# Fitting a nanobody to a Sphingomonas nucleotidyltransferase

The surface this nanobody covers is a helix and its neighbouring strands on a putative nucleotidyltransferase from Sphingomonas. It is largely hydrophobic, with a few aspartates around the rim. None of these binders has been made or assayed, so every structure and outcome is computed.

Target sequence: MDRRDKDNAAKVASGKSWRDELAQLALNLRRAVPGGARVLLHGSAVHGVDPGDVDLAIIVQDGTDRFEAVRTMAGLLADRSVATGVLHTCFPIEASSCSSAVSQYVRNVLLDGREL

Starting nanobody: EVQLQASGGGLVQPGGSLRLSCAASGITFWLYIMSWYRQAPGKQREVVATITSTGTAEYQDSVEGRFTISRDMAKNTVYLQMNSLKPEDTAVYFCNAVGVLFRRENYWGQGTQVTVSS

The predicted pose of the binder on its target:
């Protein structure tokens, strides 16, 4: 095994836990929302390994009573933020807003975001 | 309008205690991570303690075991119980609320002075 392969394996291993934990957060956020949801990572974290703020968006179905979902999501994001020392935020987007794309924020999330 | 009203500061001798309060209005309290920060003269503002809506708390190493952060969800108030105070705890203490859902929001209260001196 040459040295380059060993270094590459170490880099993959060092990133895996972080992405596995983010994938688990995304799963828990989707489960909190009735009617199916999609979670996207956006902002600077999409393109780098910098552990700056983690910006998420969640696309939800219109018209769902979401009071308990919002409470559950806030708890998940807050606890992960404290546990990691990195702020995790999530912005809910109604599915109808995605087709209209009138907001610059929504347009940027849809163009640059990565689904988790 | 969001308001964070910090109070409870004062002058105390080394080894003494103070309890800071931060009453929040204009926010839905459980949507936010609440923190106490402090800033000593000539220094950067630094986080002292943080609490989530589920009760998870974290502390700066230098205050752990001496300070306790808590929340009263019914009163929309966060507290900082400060025991075994030392001169290096002298600072202006600020209450902070950071939103984790919807838009990124970051609110600061007015500071309250804590002075630990013989």
């Amino acid at each position: 095994m040459d040295r380059r392969d060993k270094d590459n394996a170490a880099k993959v291993a060092s990133g895996k836990s972080w992405r596995d934990e983010l994938a688990q957060l995304a799963l828990n956020l989707r489960r909190a929302v009735p009617g199916g949801a999609r979670v996207l990572l956006h902002g600077s974290a999409v393109h780098g390994v910098d552990p700056g703020d983690v910006d998420l968006a969640i696309i939800v179905q219109d018209g769902t009573d979401r009071f308990e979902a919002v409470r559950t999501m806030a708890g998940l994001l807050a606890d992960r933020s404290v546990a990691t020392g990195v702020l995790h935020t999530c912005f809910p987007i109604e599915a109808s807003s995605c087709s209209s794309a009138v907001s610059q924020y929504v347009r940027n999330v849809l163009l640059d975001g990565r689904e988790l | 309008e969001v308001q964070l009203q910090a109070s409870g500061g004062g002058l105390v001798q080394p080894g003494g205690s103070l309890r800071l309060s931060c009453a929040a209005s204009g926010i839905t309290f459980w949507l936010y991570i609440m923190s106490w920060y402090r800033q000593a003269p000539g220094k950067q503002r630094e986080v002292v303690a943080t609490i989530t809506s589920t009760g998870t708390a974290e502390y700066q190493d230098s205050v752990e075991g001496r300070f306790t952060i808590s929340r009263d969800m019914a009163k929309n108030t966060v507290y900082l119980q400060m025991n075994s105070l030392k001169p290096e705890d002298t600072a202006v203490y600020f209450c902070n609320a950071v939103g984790v859902l919807f838009r990124r929001e970051n609110y600061w209260g007015q500071g309250t002075q804590v002075t630990v001196s013989s």

Numbering runs sequentially along each chain, without an antibody scheme. The binder's CDR1 and CDR2 loops meet the target helix from Phe67 to Ala83. CDR3 reaches both that helix and the strand from His88 to Pro92. All mutations are in the binder, and each variant is built on the running best and compared with it. Mutations carry forward only when their variant takes the lead.

## Threonine 54 to isoleucine, leucine 101 to phenylalanine, arginine 104 to threonine

Does this trio strengthen or weaken the complex?

Result: It greatly weakens the predicted complex, and no reliable pose emerges. Isoleucine cannot make Thr54's hydrogen bond to target Asp79, and threonine cannot make Arg104's salt bridges to target Asp53 and Asp55. Phenylalanine may also crowd the site by target Val70 and Met73.

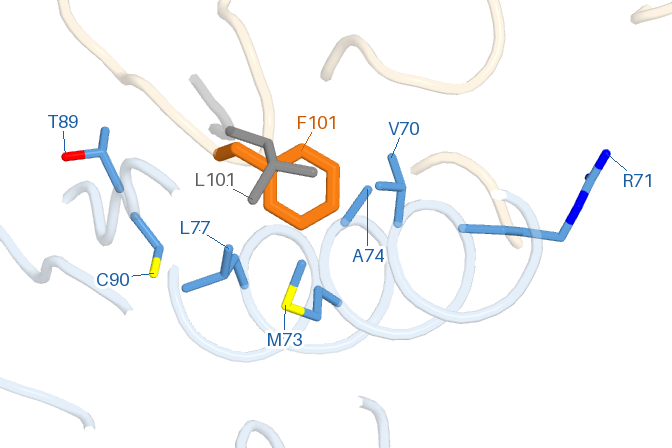
Leucine 101 to phenylalanine, overlaid on the earlier pose near Val70, Met73 and Cys90, with the old side chain gray, the new one orange and target residues blue. Here and below, any dashes link polar atoms that lie close in one sampled model; the text follows the consensus of the predictions, so the two can differ.

## Arginine 104 to lysine

If we make this CDR3 mutation, do we lose affinity?

Result: No, predicted affinity rises, and this becomes the running best. Lysine keeps the salt bridges to target Asp53 and Asp55 and now rests against Thr89. Its slimmer tip may deliver the same charge with a better fit.

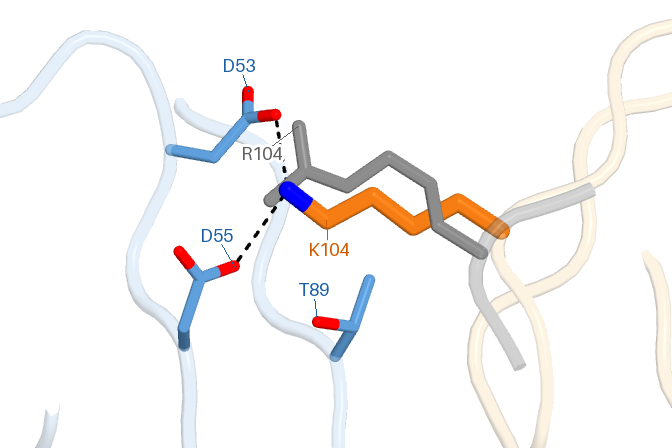
Arginine 104 to lysine, beside target Asp53, Asp55 and Thr89.

## Threonine 56 to leucine, leucine 101 to methionine

What would you expect this pair to do to binding?

Result: Probably strengthen it, the prediction says, so both carry forward. Position 56 trades a hydrogen bond with target Asp79 for packing against Asp79 and Val82. Met101 keeps leucine's contacts with target Val70, Met73 and Cys90 and also reaches Ala74, Leu77 and Pro92, while binder Phe102 picks up target Phe91. Flexible methionine plausibly fills the space between helix and strand better, though either mutation could drive the gain.

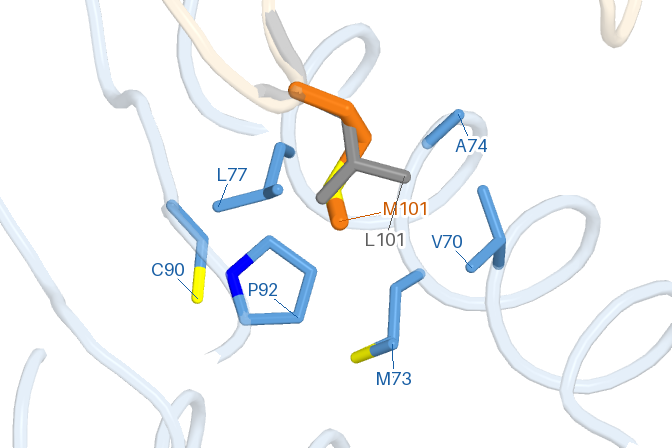
Leucine 101 to methionine, among target Val70, Met73, Ala74, Leu77, Cys90 and Pro92.

## Leucine 31 to arginine, threonine 52 to alanine, valine 98 to alanine

Is binding increased, decreased or unchanged?

Result: Sharply decreased in the prediction, with no dependable pose. Alanine cannot supply Thr52's hydrogen bond to target Asp79, and it offers target Leu87 less surface than Val98 does. Arginine brings charge to a position that only grazes nonpolar target Val70 and Ala74.

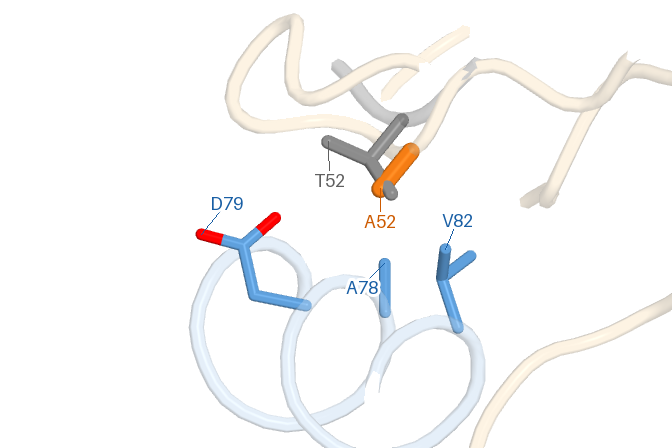
Threonine 52 to alanine, overlaid on the earlier pose by target Ala78, Asp79 and Val82.

## Threonine 50 to leucine, valine 100 to methionine

Do these larger side chains strengthen or weaken the complex?

Result: The modelled complex is far weaker, and its arrangement is uncertain. Val100 nestles against target Ala74, Leu77 and Ala78 while its backbone hydrogen-bonds to Cys90, so a longer side chain may pry that pairing apart. Thr50 only brushes target Val82, and leucine's role there is unclear.

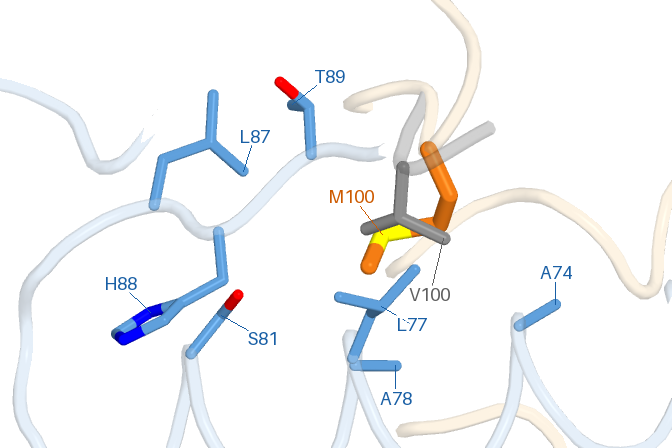
Valine 100 to methionine, overlaid on the earlier pose near target Ala74, Leu77 and Ala78.

## Threonine 54 to glutamate, glutamate 58 to tyrosine

Do we lose affinity with these CDR2 mutations?

Result: Yes, predicted affinity falls steeply. Glu54 still touches target Gly75 but loses threonine's hydrogen bond to Asp79, whose charge probably repels it. Tyr58 keeps the contact with target Val82. Elsewhere, binder Trp30, Leu56 and Val100 each lose some grip on the helix, despite a new contact between binder Val47 and target Asp2.

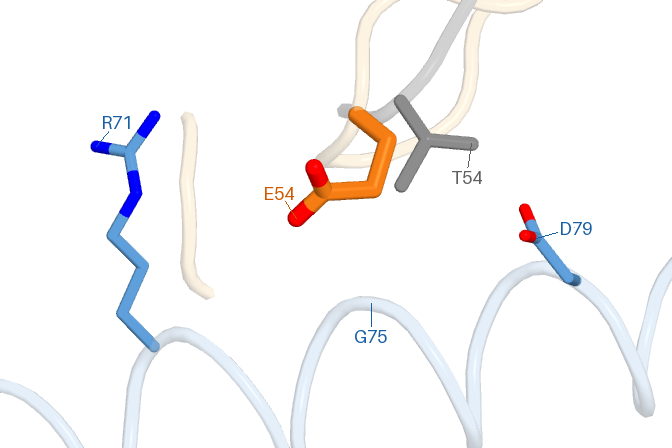
Threonine 54 to glutamate, near target Arg71, Gly75 and Asp79.

## Serine 53 to aspartate, methionine 101 to glutamate, lysine 104 to serine

What should these do to binding, if anything?

Result: Probably weaken it greatly, and the model finds no convincing pose. Glutamate would bury a charge in Met101's hydrophobic site, while serine gives up Lys104's salt bridges. Binder Ser53 merely skims target Gly75, so its part is harder to judge.

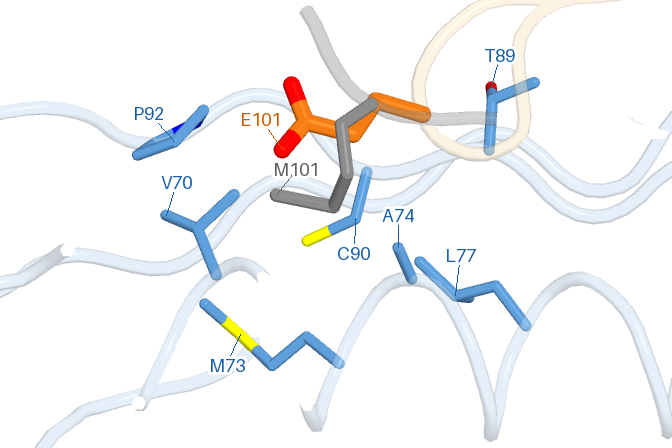
Methionine 101 to glutamate, overlaid on the earlier pose among target Val70, Met73 and Leu77.

## Valine 100 to glycine, methionine 101 to leucine

How would you classify binding: increased, decreased or unchanged?

Result: Predicted binding is much decreased, without a trustworthy pose. Leucine works at 101 in the starting design, so suspicion falls mostly on glycine. It removes valine's packing against the helix and may loosen the backbone that pairs with target Cys90.

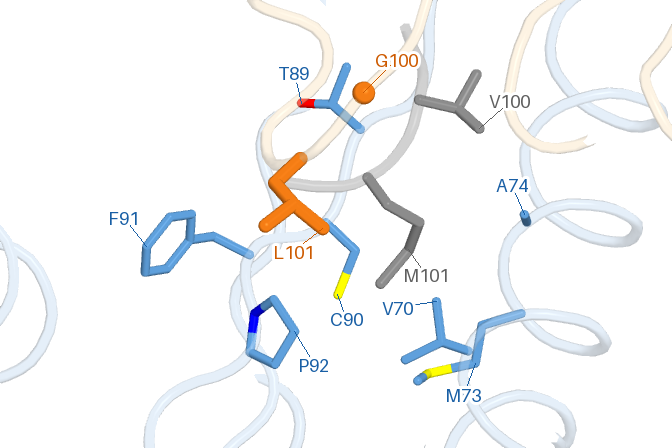
Valine 100 to glycine and methionine 101 to leucine, overlaid on the earlier pose near target Met73, Ala74 and Cys90.

## Leucine 56 to glycine, valine 100 to arginine

Does this pair strengthen or weaken the complex?

Result: It weakens the computed complex severely, leaving the pose unresolved. Glycine has no side chain to cover target Val82, and arginine is probably too long and too charged for valine's nonpolar niche.

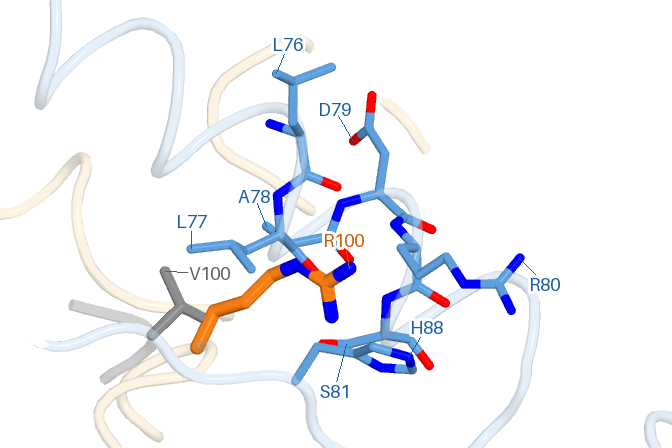
Valine 100 to arginine, overlaid on the earlier pose near target Leu77, Ala78 and Ser81.

## Valine 98 to proline, valine 100 to alanine

If we replace both CDR3 valines, do we lose affinity?

Result: Yes, the predicted loss is large, and no pose is well supported. Alanine likely underfills the space by target Leu77 and Ala78. Proline may distort the loop where Val98 leans on target Leu87.

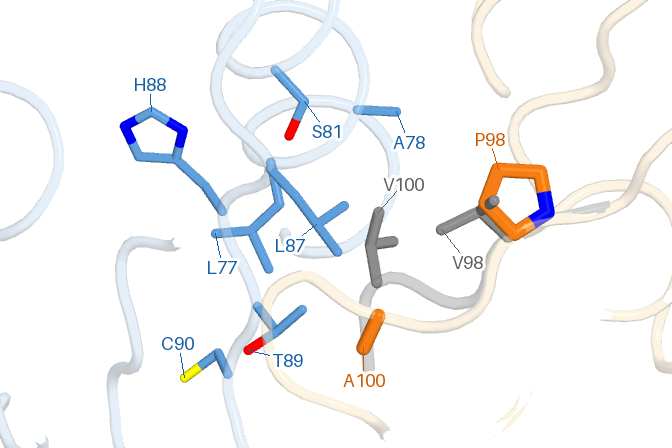
Valine 98 to proline and valine 100 to alanine, overlaid on the earlier pose near target Leu77, Ala78 and Leu87.

## Glutamate 58 to lysine, glycine 99 to serine, phenylalanine 102 to tyrosine

What would you expect from this trio?

Result: Probably stronger binding, by the prediction, and all three join the running best. Lys58 still meets target Val82, and Ser99 still grazes Leu87 and Thr89. Tyr102 keeps the ring's contacts with target Val70, Phe91 and Pro92, plus the backbone hydrogen bond to Cys90. These unchanged contacts do not explain the gain, though lysine might suit the target's acidic rim, or serine might steady the loop.

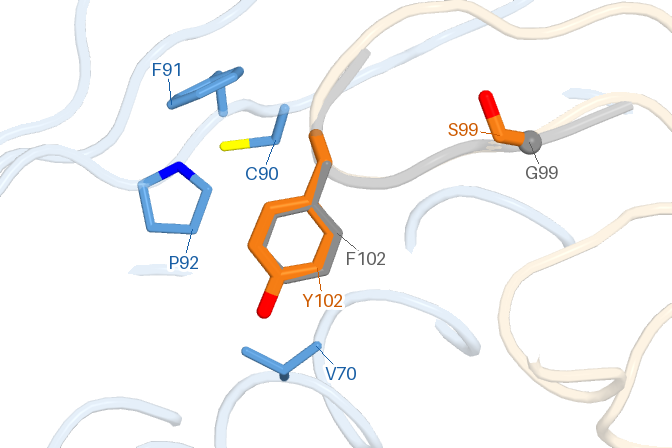
Phenylalanine 102 to tyrosine and glycine 99 to serine, with target Val70, Cys90, Phe91 and Pro92.

## Leucine 56 to aspartate, lysine 58 to aspartate, valine 100 to alanine

Is binding increased, decreased or unchanged?

Result: Heavily decreased in the model, which settles on no clear pose. The new aspartates would bring negative charge toward target Asp79 and nonpolar Val82, while alanine again shrinks the side chain at 100.

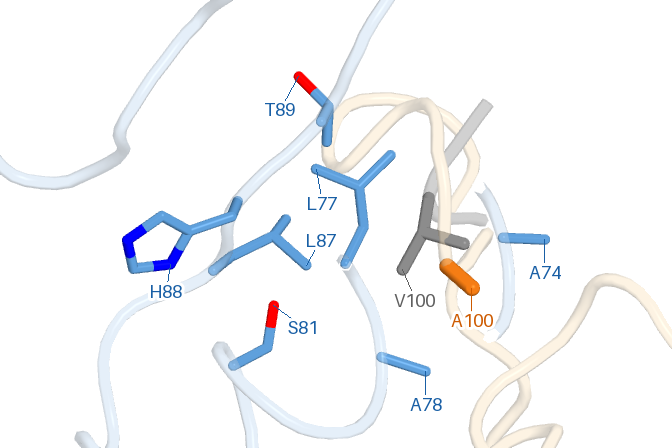
Valine 100 to alanine, overlaid on the earlier pose by target Ala74, Leu77 and Ala78.

## Isoleucine 33 to valine, valine 100 to asparagine

Do these strengthen or weaken the complex?

Result: They are predicted to weaken it greatly. Val33 in CDR1 retains the contact with target Ala78. Asn100 loses target Ala74 but adds hydrogen bonds to Ser81 and the His88 backbone. Those bonds may not repay the cost of stripping water from a polar amide.

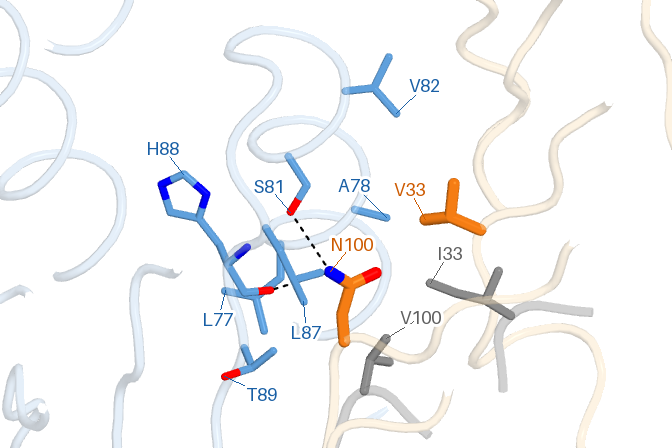
Valine 100 to asparagine and isoleucine 33 to valine, near target Ala78, Ser81 and His88.

## Leucine 56 to asparagine, valine 100 to isoleucine

Do we lose affinity here?

Result: Yes, computed affinity drops a long way. Asn56 hydrogen-bonds to target Asp79 but leaves Val82. Ile100 keeps the backbone bond to target Cys90, yet both it and binder Met101 lose Leu77, suggesting that even one extra carbon may disturb the fit.

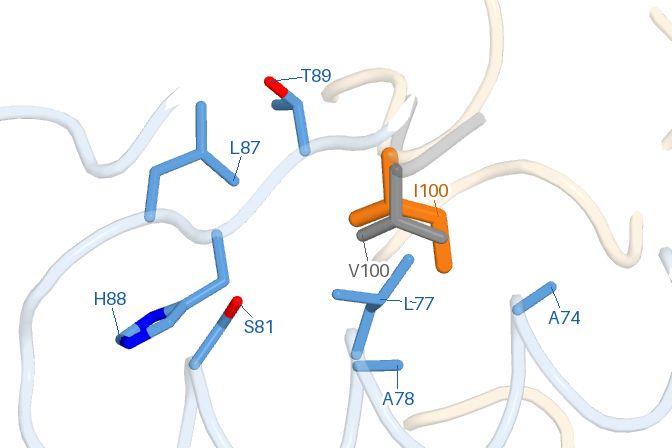
Valine 100 to isoleucine, beside target Ala74, Leu77 and Ala78.

## Leucine 56 to isoleucine, lysine 58 to asparagine, valine 98 to serine

What might these do to the strength of binding?

Result: Probably weaken it, by a wide predicted margin. Ile56 no longer reaches target Val82, and Asn58 swaps packing against that residue for a hydrogen bond to its backbone. Ser98 lets go of target Leu87, and binder Thr54 loses packing against the helix. Thinner hydrophobic coverage is a likely cause.

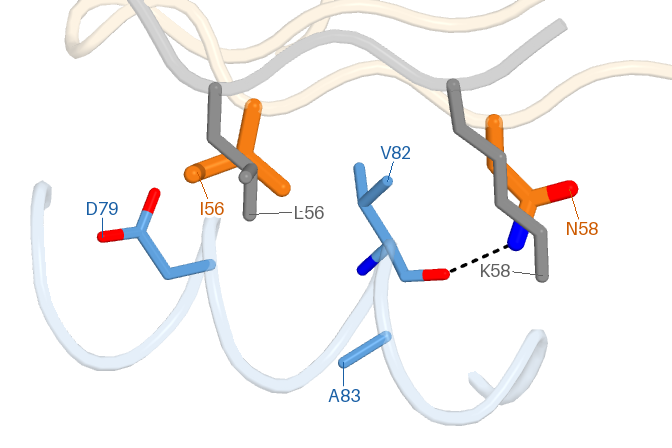
Leucine 56 to isoleucine and lysine 58 to asparagine, near target Asp79, Val82 and Ala83.

## Leucine 31 to lysine, serine 53 to asparagine, methionine 101 to phenylalanine

Would you call binding increased, decreased or unchanged?

Result: Greatly decreased, as modelled. Lys31 makes no lasting contact, and Asn53 only brushes the helix. Phe101 holds the helix but loses target Cys90 and Pro92, while binder Tyr102 loses target Val70 and Pro92. The rigid ring may displace its neighbour.

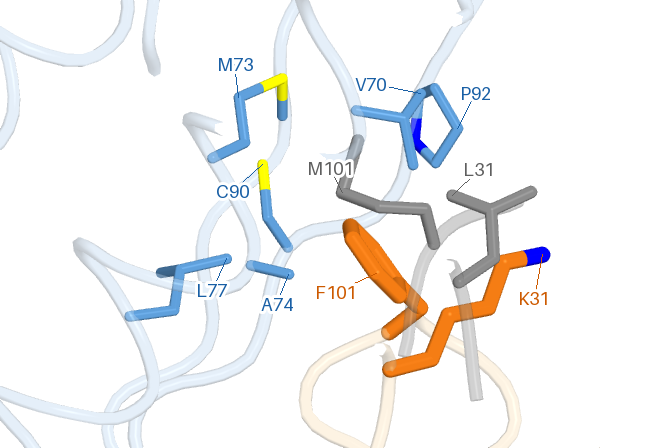
Methionine 101 to phenylalanine and leucine 31 to lysine, with target Val70, Met73, Cys90 and Pro92.

## Serine 99 to aspartate

Does this CDR3 mutation strengthen or weaken the complex?

Result: It weakens the predicted complex dramatically. Serine grazes target Leu87 and Thr89, and aspartate grazes only Thr89. Further along, binder Tyr102 loses target Val70 and its backbone hydrogen bond to Cys90. A residue with little direct contact can apparently still govern how the loop sits.

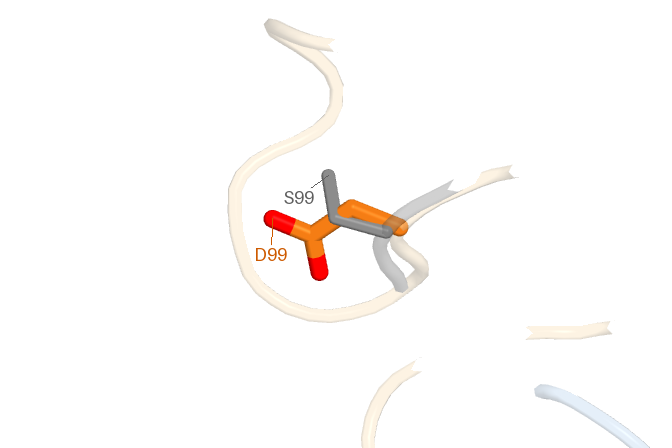
Serine 99 to aspartate, with no target residue close enough to be drawn.

## Isoleucine 33 to valine, threonine 52 to histidine, valine 100 to asparagine

Does this combination cost affinity?

Result: Yes, predicted affinity falls far, and no credible pose remains. The mutations at 33 and 100 already fare badly together but retain a pose. Histidine may add a clash where compact Thr52 fits against target Ala78, Asp79 and Val82.

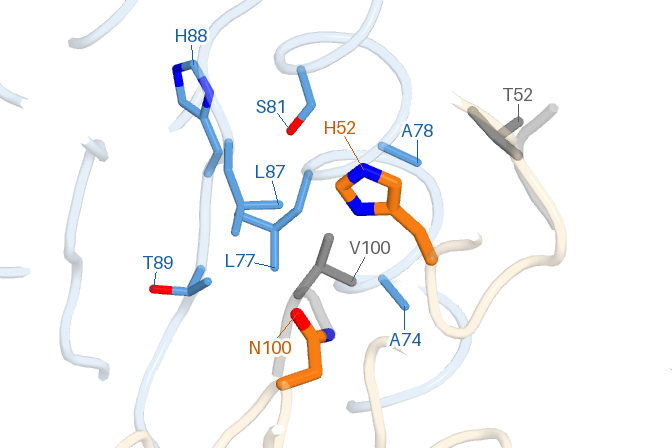
Valine 100 to asparagine and threonine 52 to histidine, overlaid on the earlier pose near target Leu77, Ala78 and Ser81.

## Isoleucine 33 to threonine, threonine 52 to glycine, lysine 104 to asparagine

What would you expect these to do to binding?

Result: Probably weaken it greatly, according to the model. Thr33 and Gly52 only skim target Ala78 and Val82, and the hydrogen bond from 52 to Asp79 disappears. Neutral Asn104 forms no salt bridges. Binder Val100 and Met101 also lose contacts, suggesting that the central packing depends on these outer supports.

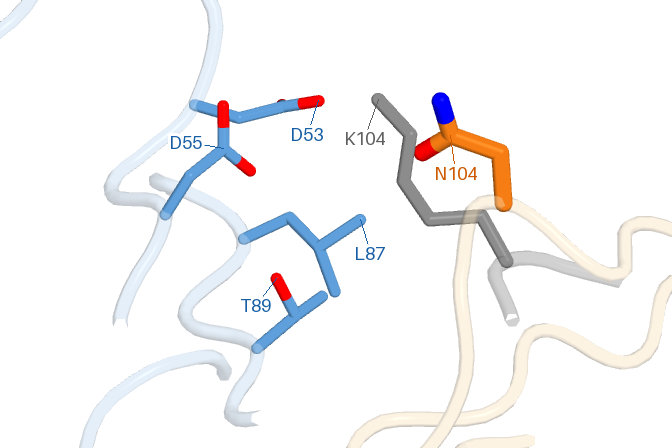
Lysine 104 to asparagine, near target Asp53, Asp55 and Thr89.

## What this target wants

The best design overall carries Leu56, Lys58, Ser99, Met101, Tyr102 and Lys104. It is predicted to bind far better than the start, with a confidently modelled interface.

Final nanobody: EVQLQASGGGLVQPGGSLRLSCAASGITFWLYIMSWYRQAPGKQREVVATITSTGLAKYQDSVEGRFTISRDMAKNTVYLQMNSLKPEDTAVYFCNAVSVMYRKENYWGQGTQVTVSS

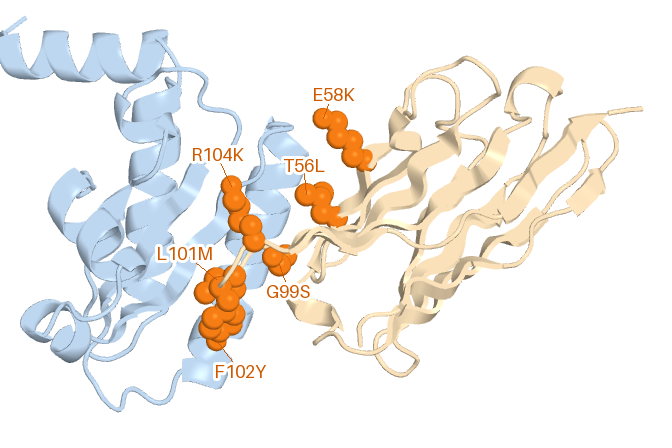
The final complex, with the target pale blue, the binder pale orange and side chains that differ from the start as orange spheres.

The predictions favor a closely fitted hydrophobic CDR3: valine at 100, flexible methionine at 101 and an aromatic ring at 102, with backbone hydrogen bonds from 100 and 102 to target Cys90. Binder Val98 covers target Leu87, and Lys104 supplies positive charge to target Asp53 and Asp55.

Along the helix, they favor binder Thr52 and Thr54 as hydrogen-bond partners for target Asp79, Leu56 and Lys58 against Val82, and Ile33 against Ala78. Binder Trp30 lies across the helix's other end, though no variant tests it.

They disfavor aspartate at binder position 99, acidic side chains near target Asp79, bulk or charge at 101, and a neutral residue at 104. Every variant that replaces Val100 fares much worse. Most of these lessons come from combined mutations, and only lysine at 104 and aspartate at 99 are tested alone.